Side-chain requirements for a minibinder against UPF0270 protein CXL00_17740

The site on CXL00_17740, a UPF0270 protein from Gammaproteobacteria, poses a mixed chemical problem. Nonpolar side chains on its strands lie beside loops that carry acidic groups, so a binder must cover a hydrophobic surface while leaving nearby charges solvated or paired. The binder here is a helical miniprotein of 71 residues. All structures and outcomes reflect a computational model's view of the interface, not laboratory measurement.

Target sequence: MLIPYDQLESDTLTRLIEDFVTRDGTDNGDETPLQTRVERVRQALSRGTAVIVFDADHQQCQLALKRDVPKEWLED

Starting binder sequence: SMIMRIMRMRRLKRRLIALIAKFIDAPNRDPGMPHYDEIMRNIKRGDQIVAAGTGGDELEAIADRIQELLQ

Predicted complex (target, then binder):
């Protein structure tokens, strides 16, 4: 289920983004500060190139690229 | 009336999404939250109905129940 980023409270959205960028662990060798990485994700959500997915089976929110999401999940 | 059913399903999908967002915003959102398991079961069933594209009456009942449990 896709969750529009702008339906979440600002503090909730920030926590989700921070958890994603720190939990993902894909920044090996990346010297980019945490706040800059958070802002890049926020900009991607704002542009619609990234989306928030609520995964009921795993009971968690996930960040995904829009291109990787099944087209049937997108609204007309 | 197929257009009316499609528009109803879109409205109910948006309502479910808003309820999930409210659940995500809840300050005590974890397995210890009151009704957590029932809320999650209803969200999972609602997601399945949305994916199937049919079952508006059941989806509305699910949204009503989630809304009640979040109060």
């Amino acid at each position: 289920m896709l969750i529009p980023y702008d339906q979440l409270e600002s503090d909730t959205l920030t926590r989700l983004i921070e958890d994603f960028v720190t939990r993902d662990g894909t920044d090996n060798g990346d010297e980019t500060p945490l706040q800059t990485r958070v802002e890049r994700v926020r900009q991607a959500l704002s542009r619609g190139t990234a989306v928030i997915v609520f995964d009921a089976d795993h009971q968690q929110c996930q960040l995904a690229l829009k291109r990787d999401v099944p087209k049937e999940w997108l609204e007309d | 009336s197929m257009i009316m059913r499609i528009m109803r399903m879109r409205r109910l999908k948006r309502r479910l999404i808003a309820l999930i967002a409210k659940f995500i915003d809840a300050p005590n959102r974890d397995p210890g939250m009151p009704h957590y398991d029932e809320i999650m079961r209803n969200i999972k069933r609602g997601d399945q109905i949305v994916a199937a594209g049919t079952g508006g009456d059941e989806l509305e009942a699910i949204a009503d129940r989630i809304q009640e449990l979040l109060q």

In the starting model, the binder's first helix lays I20 and I24 against target F54, with I24 also reaching target L8 and C61. Binder D25 hydrogen bonds to target T12 and the backbone of target E9. From the second helix, M40 and I43 meet target F54, and K44 forms a salt bridge with target D57. Each trial is compared with the working design, the best so far, and only improvements are carried forward.

Trial 1 substitutes A to S at position 18, D to E at 25 and K to F at 44; predicted affinity is greatly decreased. The variant cannot be placed on the target reliably, so its contacts are unknown. Phenylalanine cannot keep the salt bridge to target D57, and the longer glutamate may disturb the hydrogen bonds to target E9 and T12, but neither effect is isolated.

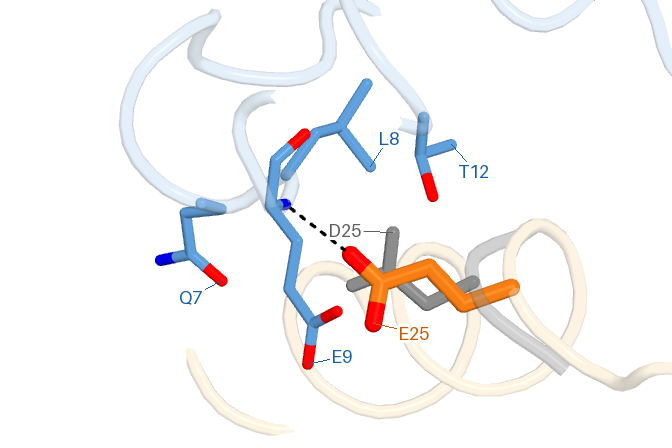
D to E at binder position 25 near target Q7, L8, E9 and T12, with the old side chain gray, the new one orange and target residues blue. In every panel, a dashed line is a polar contact in that particular model; some don't hold up in repeat predictions, and the text doesn't count them.

Trial 2 examines A to V at position 21, D to N at 25 and D to E at 64. Predicted binding is essentially unaffected. Valine adds contact with target P4. Asparagine removes a negative charge beside target E9 and exchanges the hydrogen bond to target T12 for one to the backbone of target Q7, while binder position 64 stays off the interface. Gains and losses may cancel.

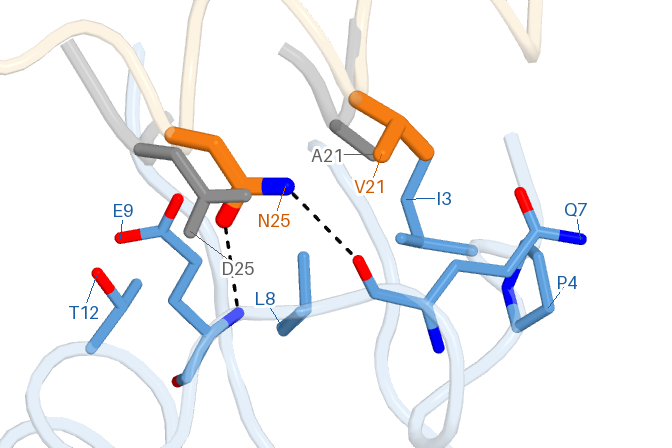
D to N at binder position 25 and A to V at 21, near target P4, Q7, E9 and T12.

For the trial 3 variant, D to M at position 47, computed affinity stays about level. Aspartate touches only target M1, whereas methionine extends to target F54 and A56 as well. The nonpolar chain suits these neighbors, yet the wider contact brings no evident benefit.

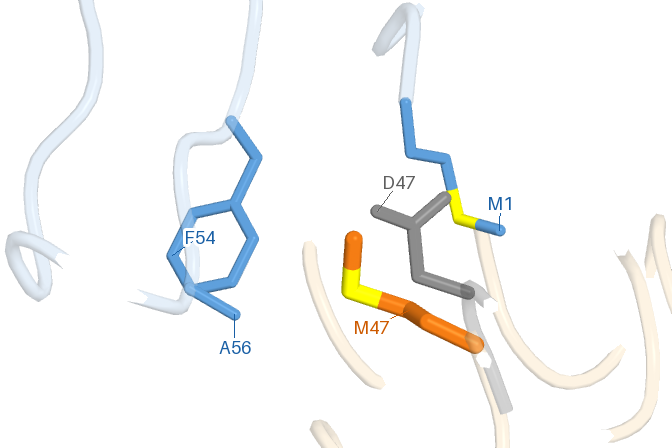
D to M at binder position 47, with target M1, F54 and A56.

In trial 4, I to L at position 24 is predicted to be strongly beneficial, and the variant becomes the working design. Both isomers contact target L8, F54 and C61, but leucine branches farther from the backbone, which may fit this surface better and generally favors a helix. Its backbone also hydrogen bonds to target R15. Elsewhere, binder R14 gains a salt bridge with target D76, and binder D25 loses contact with target L8.

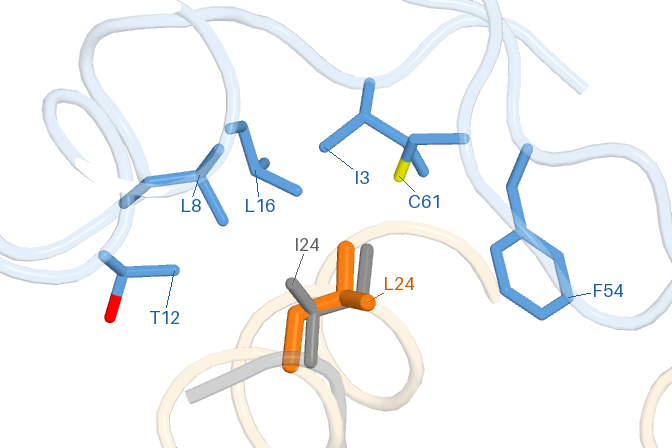
I to L at binder position 24, among target I3, L8, F54 and C61.

Trial 5 substitutes A to T at position 21, L to Y at 24 and D to I at 25; modelled affinity is sharply decreased. No dependable complex emerges. Tyrosine may be too bulky for the space among target L8, F54 and C61, and isoleucine cannot reproduce the aspartate's hydrogen bonds. The effect of threonine cannot be separated from these.

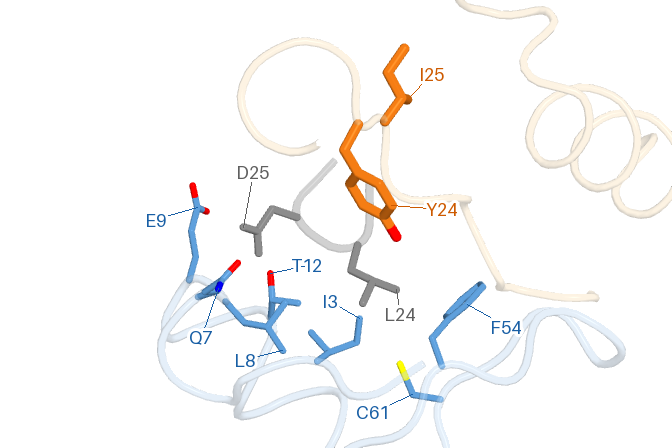
L to Y at binder position 24 and D to I at 25, overlaid on the earlier pose near target L8, E9, F54 and C61.

Trial 6 examines M to R at position 7 and A to I at 21. Predicted binding is enhanced, and both substitutions join L24 in the working design. Alanine only grazes the target, while isoleucine rests against target P4, Q7 and L8, although binder I17 loses target I3. Position 7 has no lasting target contact with either residue, so the added packing is the likelier cause, though unproven.

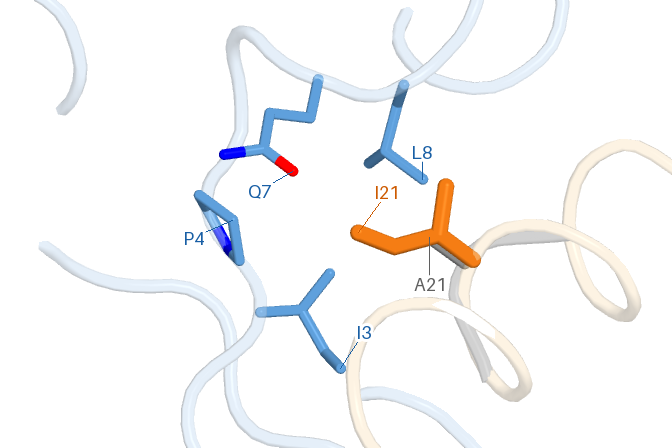
A to I at binder position 21, with target I3, P4, Q7 and L8.

For the trial 7 variant, F to Q at position 23 and D to M at 47, expected affinity is about unchanged. Binder F23 no longer engages the target in the working design, and glutamine does not either. Methionine again reaches target F54 and A56, but binder M40 loses target F54 and binder I20 loses target M1, suggesting that packing is mostly redistributed.

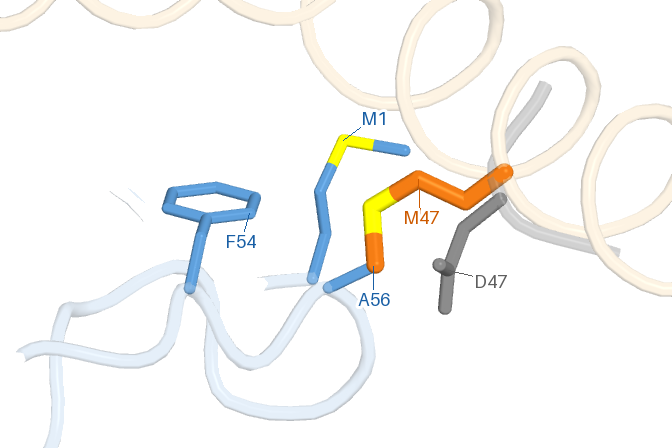
D to M at binder position 47, beside target M1, F54 and A56.

In trial 8, L to R at position 24 with D to E at 47 is predicted to be highly detrimental. The binding mode becomes uncertain. Arginine would bring a charge into the nonpolar cluster of target L8, F54 and C61, a more plausible cause than lengthening the acid beside target M1.

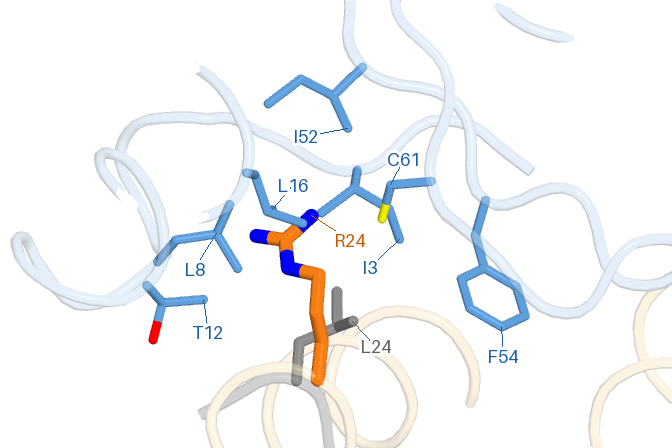
L to R at binder position 24, overlaid on the earlier pose among target L8, I52, F54 and C61.

Trial 9 substitutes K to N at position 13 and D to H at 25; computed affinity is decreased. The shorter asparagine gives up most of lysine's contact with target M1, which binder V50 also loses. Histidine keeps the hydrogen bond to the target E9 backbone but lies against target T12 without bonding to it. Either loss could outweigh the relief of charge repulsion.

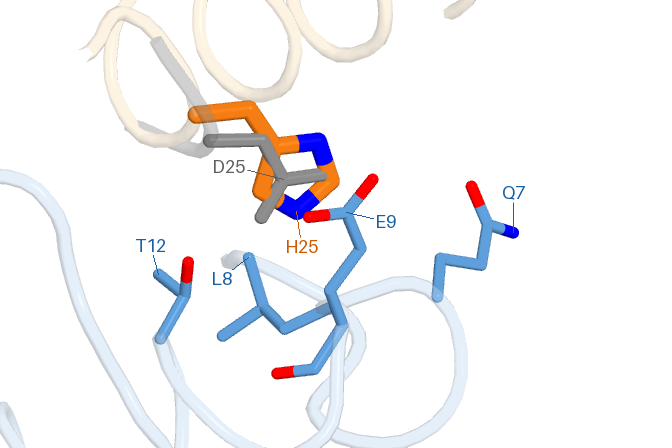
D to H at binder position 25, with target Q7, L8, E9 and T12.

Trial 10 examines L to V at position 24 and I to K at 43. Predicted binding is greatly diminished, and the model finds no convincing placement. Both original side chains cover target F54. Valine shortens one and lysine puts a charge on the other, so the ring probably loses much of its nonpolar cover.

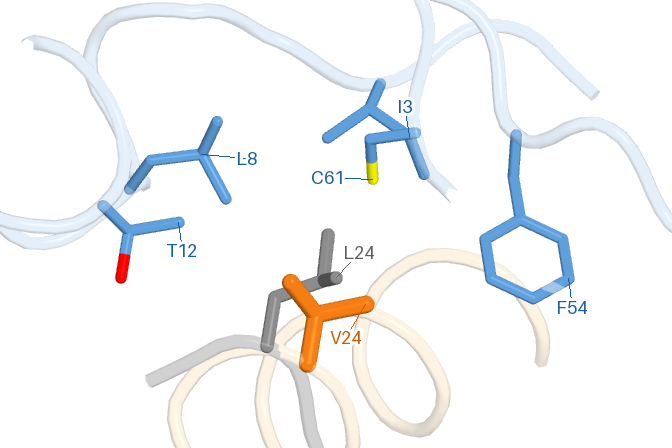
L to V at binder position 24, with target L8, F54 and C61.

For the trial 11 variant, R to E at position 10, D to E at 25 and K to M at 44, modelled affinity falls steeply. Binder E25 remains near the like charge of target E9 and lacks the hydrogen bond to target T12. Methionine keeps contact with target A56 but forfeits the salt bridge to target D57, and binder L24 loses target L8. Position 10 makes no steady contact, though reversing its charge may be unfavorable near an acidic target.

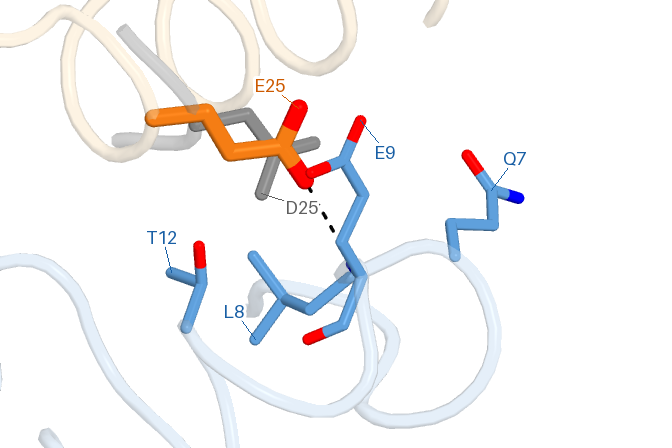
D to E at binder position 25, beside target L8, E9 and T12.

In trial 12, D to N at position 30 is predicted to be neutral for binding. Neither side chain engages the target from this binder loop, which is consistent with its charge mattering little.

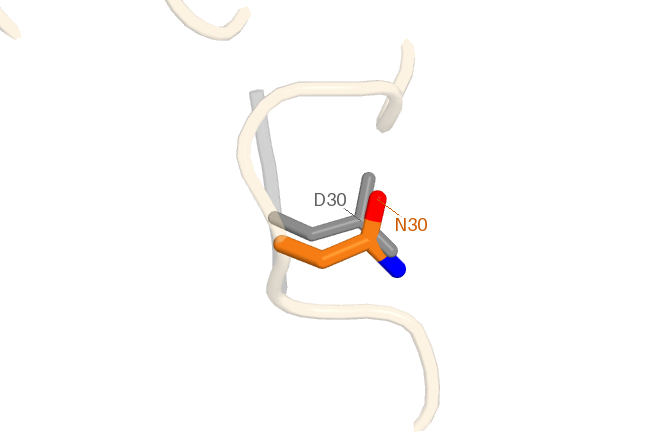
D to N at binder position 30, with no target residue near enough to draw.

Trial 13 substitutes L to Q at position 24, M to I at 40 and I to V at 43; expected affinity is greatly decreased. Glutamine hydrogen bonds to the backbone of target C61 but leaves target F54. Binder I40 also loses that ring, while binder V43 keeps it. New contacts, including a hydrogen bond from binder R29 to the target Q59 backbone, apparently cannot replace the lost hydrophobic packing.

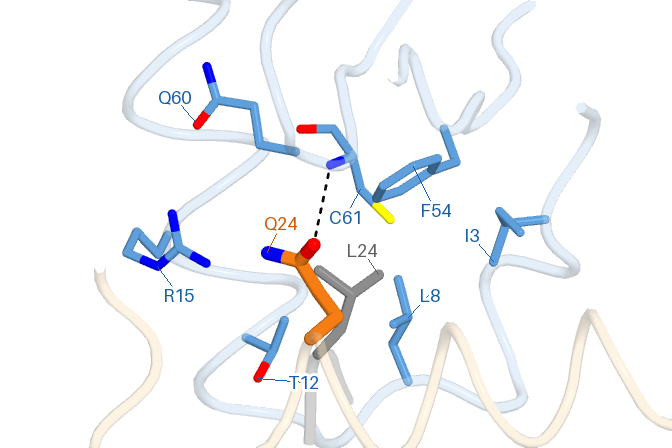
L to Q at binder position 24, with target L8, F54, Q60 and C61.

Trial 14 examines R to E at position 10 and I to M at 20. Computed binding is severely diminished. Methionine touches target M1, I3 and F54 just as isoleucine does, and only the contact of binder V50 with target M1 disappears, so contacts explain little. The flexible methionine may fit less well, or the charge reversal shared with trial 11 may be responsible.

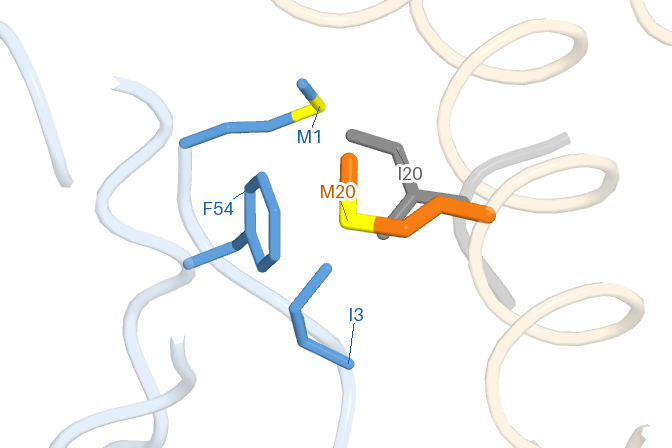
I to M at binder position 20, with target M1, I3 and F54.

For the trial 15 variant, I to M at position 17 and R to Q at 29, predicted affinity stays roughly level. Methionine preserves the nonpolar contact with target M1 and P4. Glutamine removes a positive charge near target R15, but any benefit may be offset as binder I21 loses target P4 and binder D47 loses target M1.

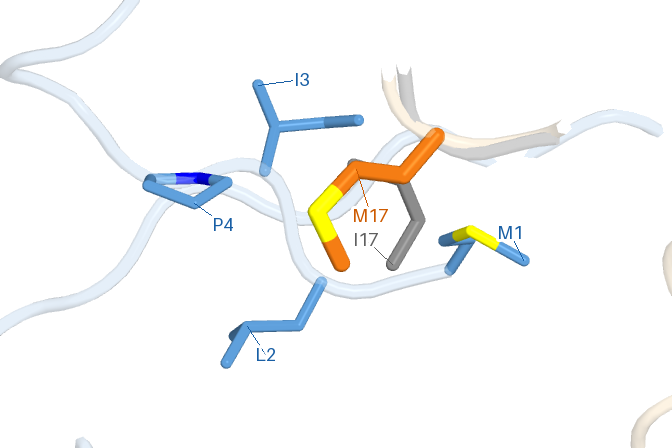
I to M at binder position 17, with target M1, L2, I3 and P4.

In trial 16, I to A at position 21 with L to I at 24 is predicted to be strongly detrimental. Both substitutions restore starting residues. Alanine surrenders the packing against target P4, Q7 and L8, while isoleucine retains leucine's partners. The result agrees with trials 4 and 6, suggesting that size matters at binder position 21 and shape at 24.

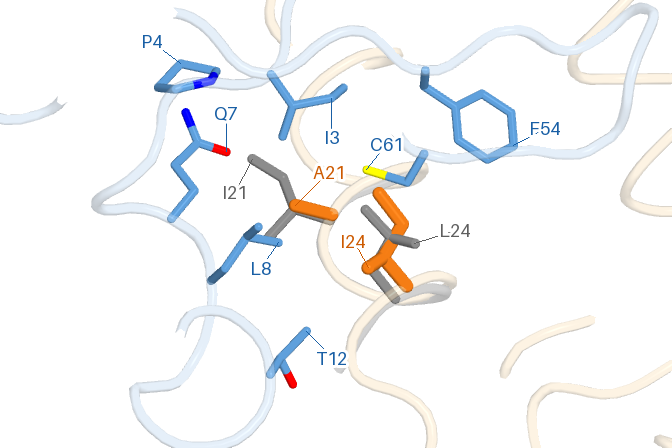
L to I at binder position 24 and I to A at 21, with target P4, Q7, L8, F54 and C61.

Trial 17 substitutes L to I at position 24, D to M at 47 and T to E at 54; modelled affinity is sharply decreased. Isoleucine here loses target L8, methionine adds target F54 and A56, and binder loop position 54 stays off the interface. Since trial 4 isolates a large preference for leucine, position 24 is the probable source of the loss.

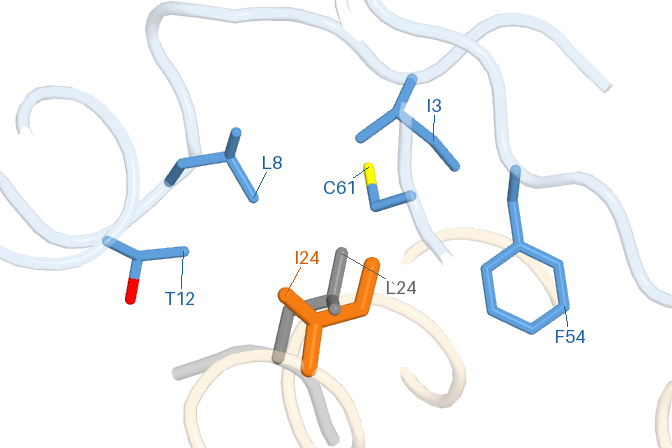
L to I at binder position 24, beside target L8, F54 and C61.

Trial 18 examines P to N at position 27, D to M at 47 and A to K at 51. Predicted binding is enhanced, and all three are retained. Methionine spans target M1, F54 and A56, while binder positions 27 and 51 have no stable contact before or after. Binder N28 now meets target T12, and binder R29 trades its proximity to target R15 for a salt bridge with target E9. Removing proline may let this end of the helix adjust, and the more positive net charge may suit the target. Methionine alone is neutral in trial 3, and no single substitution can be credited.

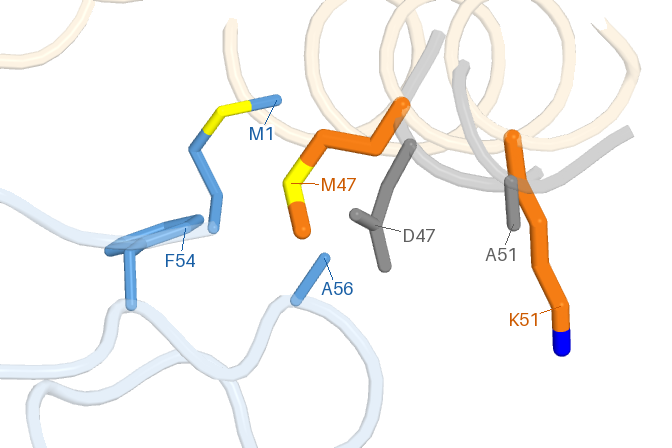
D to M at binder position 47 and A to K at 51, with target M1, F54 and A56.

The trial 18 variant is the best design overall, with a confidently modelled interface and much better predicted binding than the start. It carries R7, I21, L24, N27, M47 and K51 as its new residues.

Final binder sequence: SMIMRIRRMRRLKRRLIALIIKFLDANNRDPGMPHYDEIMRNIKRGMQIVKAGTGGDELEAIADRIQELLQ

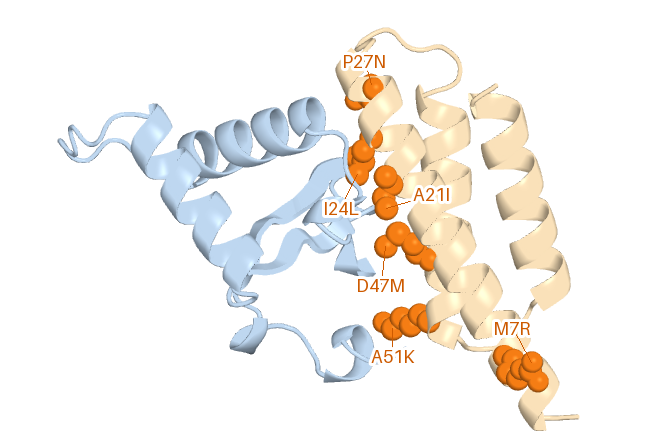
The final complex, with the target pale blue, the binder pale orange and side chains that differ from the start as orange spheres.

The predictions favor a closely fitted hydrophobic face centered on binder position 24. Leucine there, against target L8, F54 and C61, is the clearest preference, as every variant that replaces it fares far worse. Isoleucine at binder position 21 appears useful against target P4, Q7 and L8. Nonpolar binder I20, M40 and I43 surround target F54, and binder L16, I17 and V50 cover target M1. Methionine at binder position 47 links these patches without a demonstrated benefit of its own.

At the polar edge, the predictions favor a short hydrogen-bonding side chain at binder position 25, either aspartate or apparently asparagine. Basic residues at binder positions 10, 29 and 44 may suit this acidic target, but the evidence comes from combined substitutions, glutamine is tolerated at 29, and the K44 salt bridge is absent from the final model. The modelled results argue against charged, polar, aromatic or beta-branched residues at binder position 24 and, less directly, against longer or nonpolar residues at 25 and any thinning of the cover over target F54.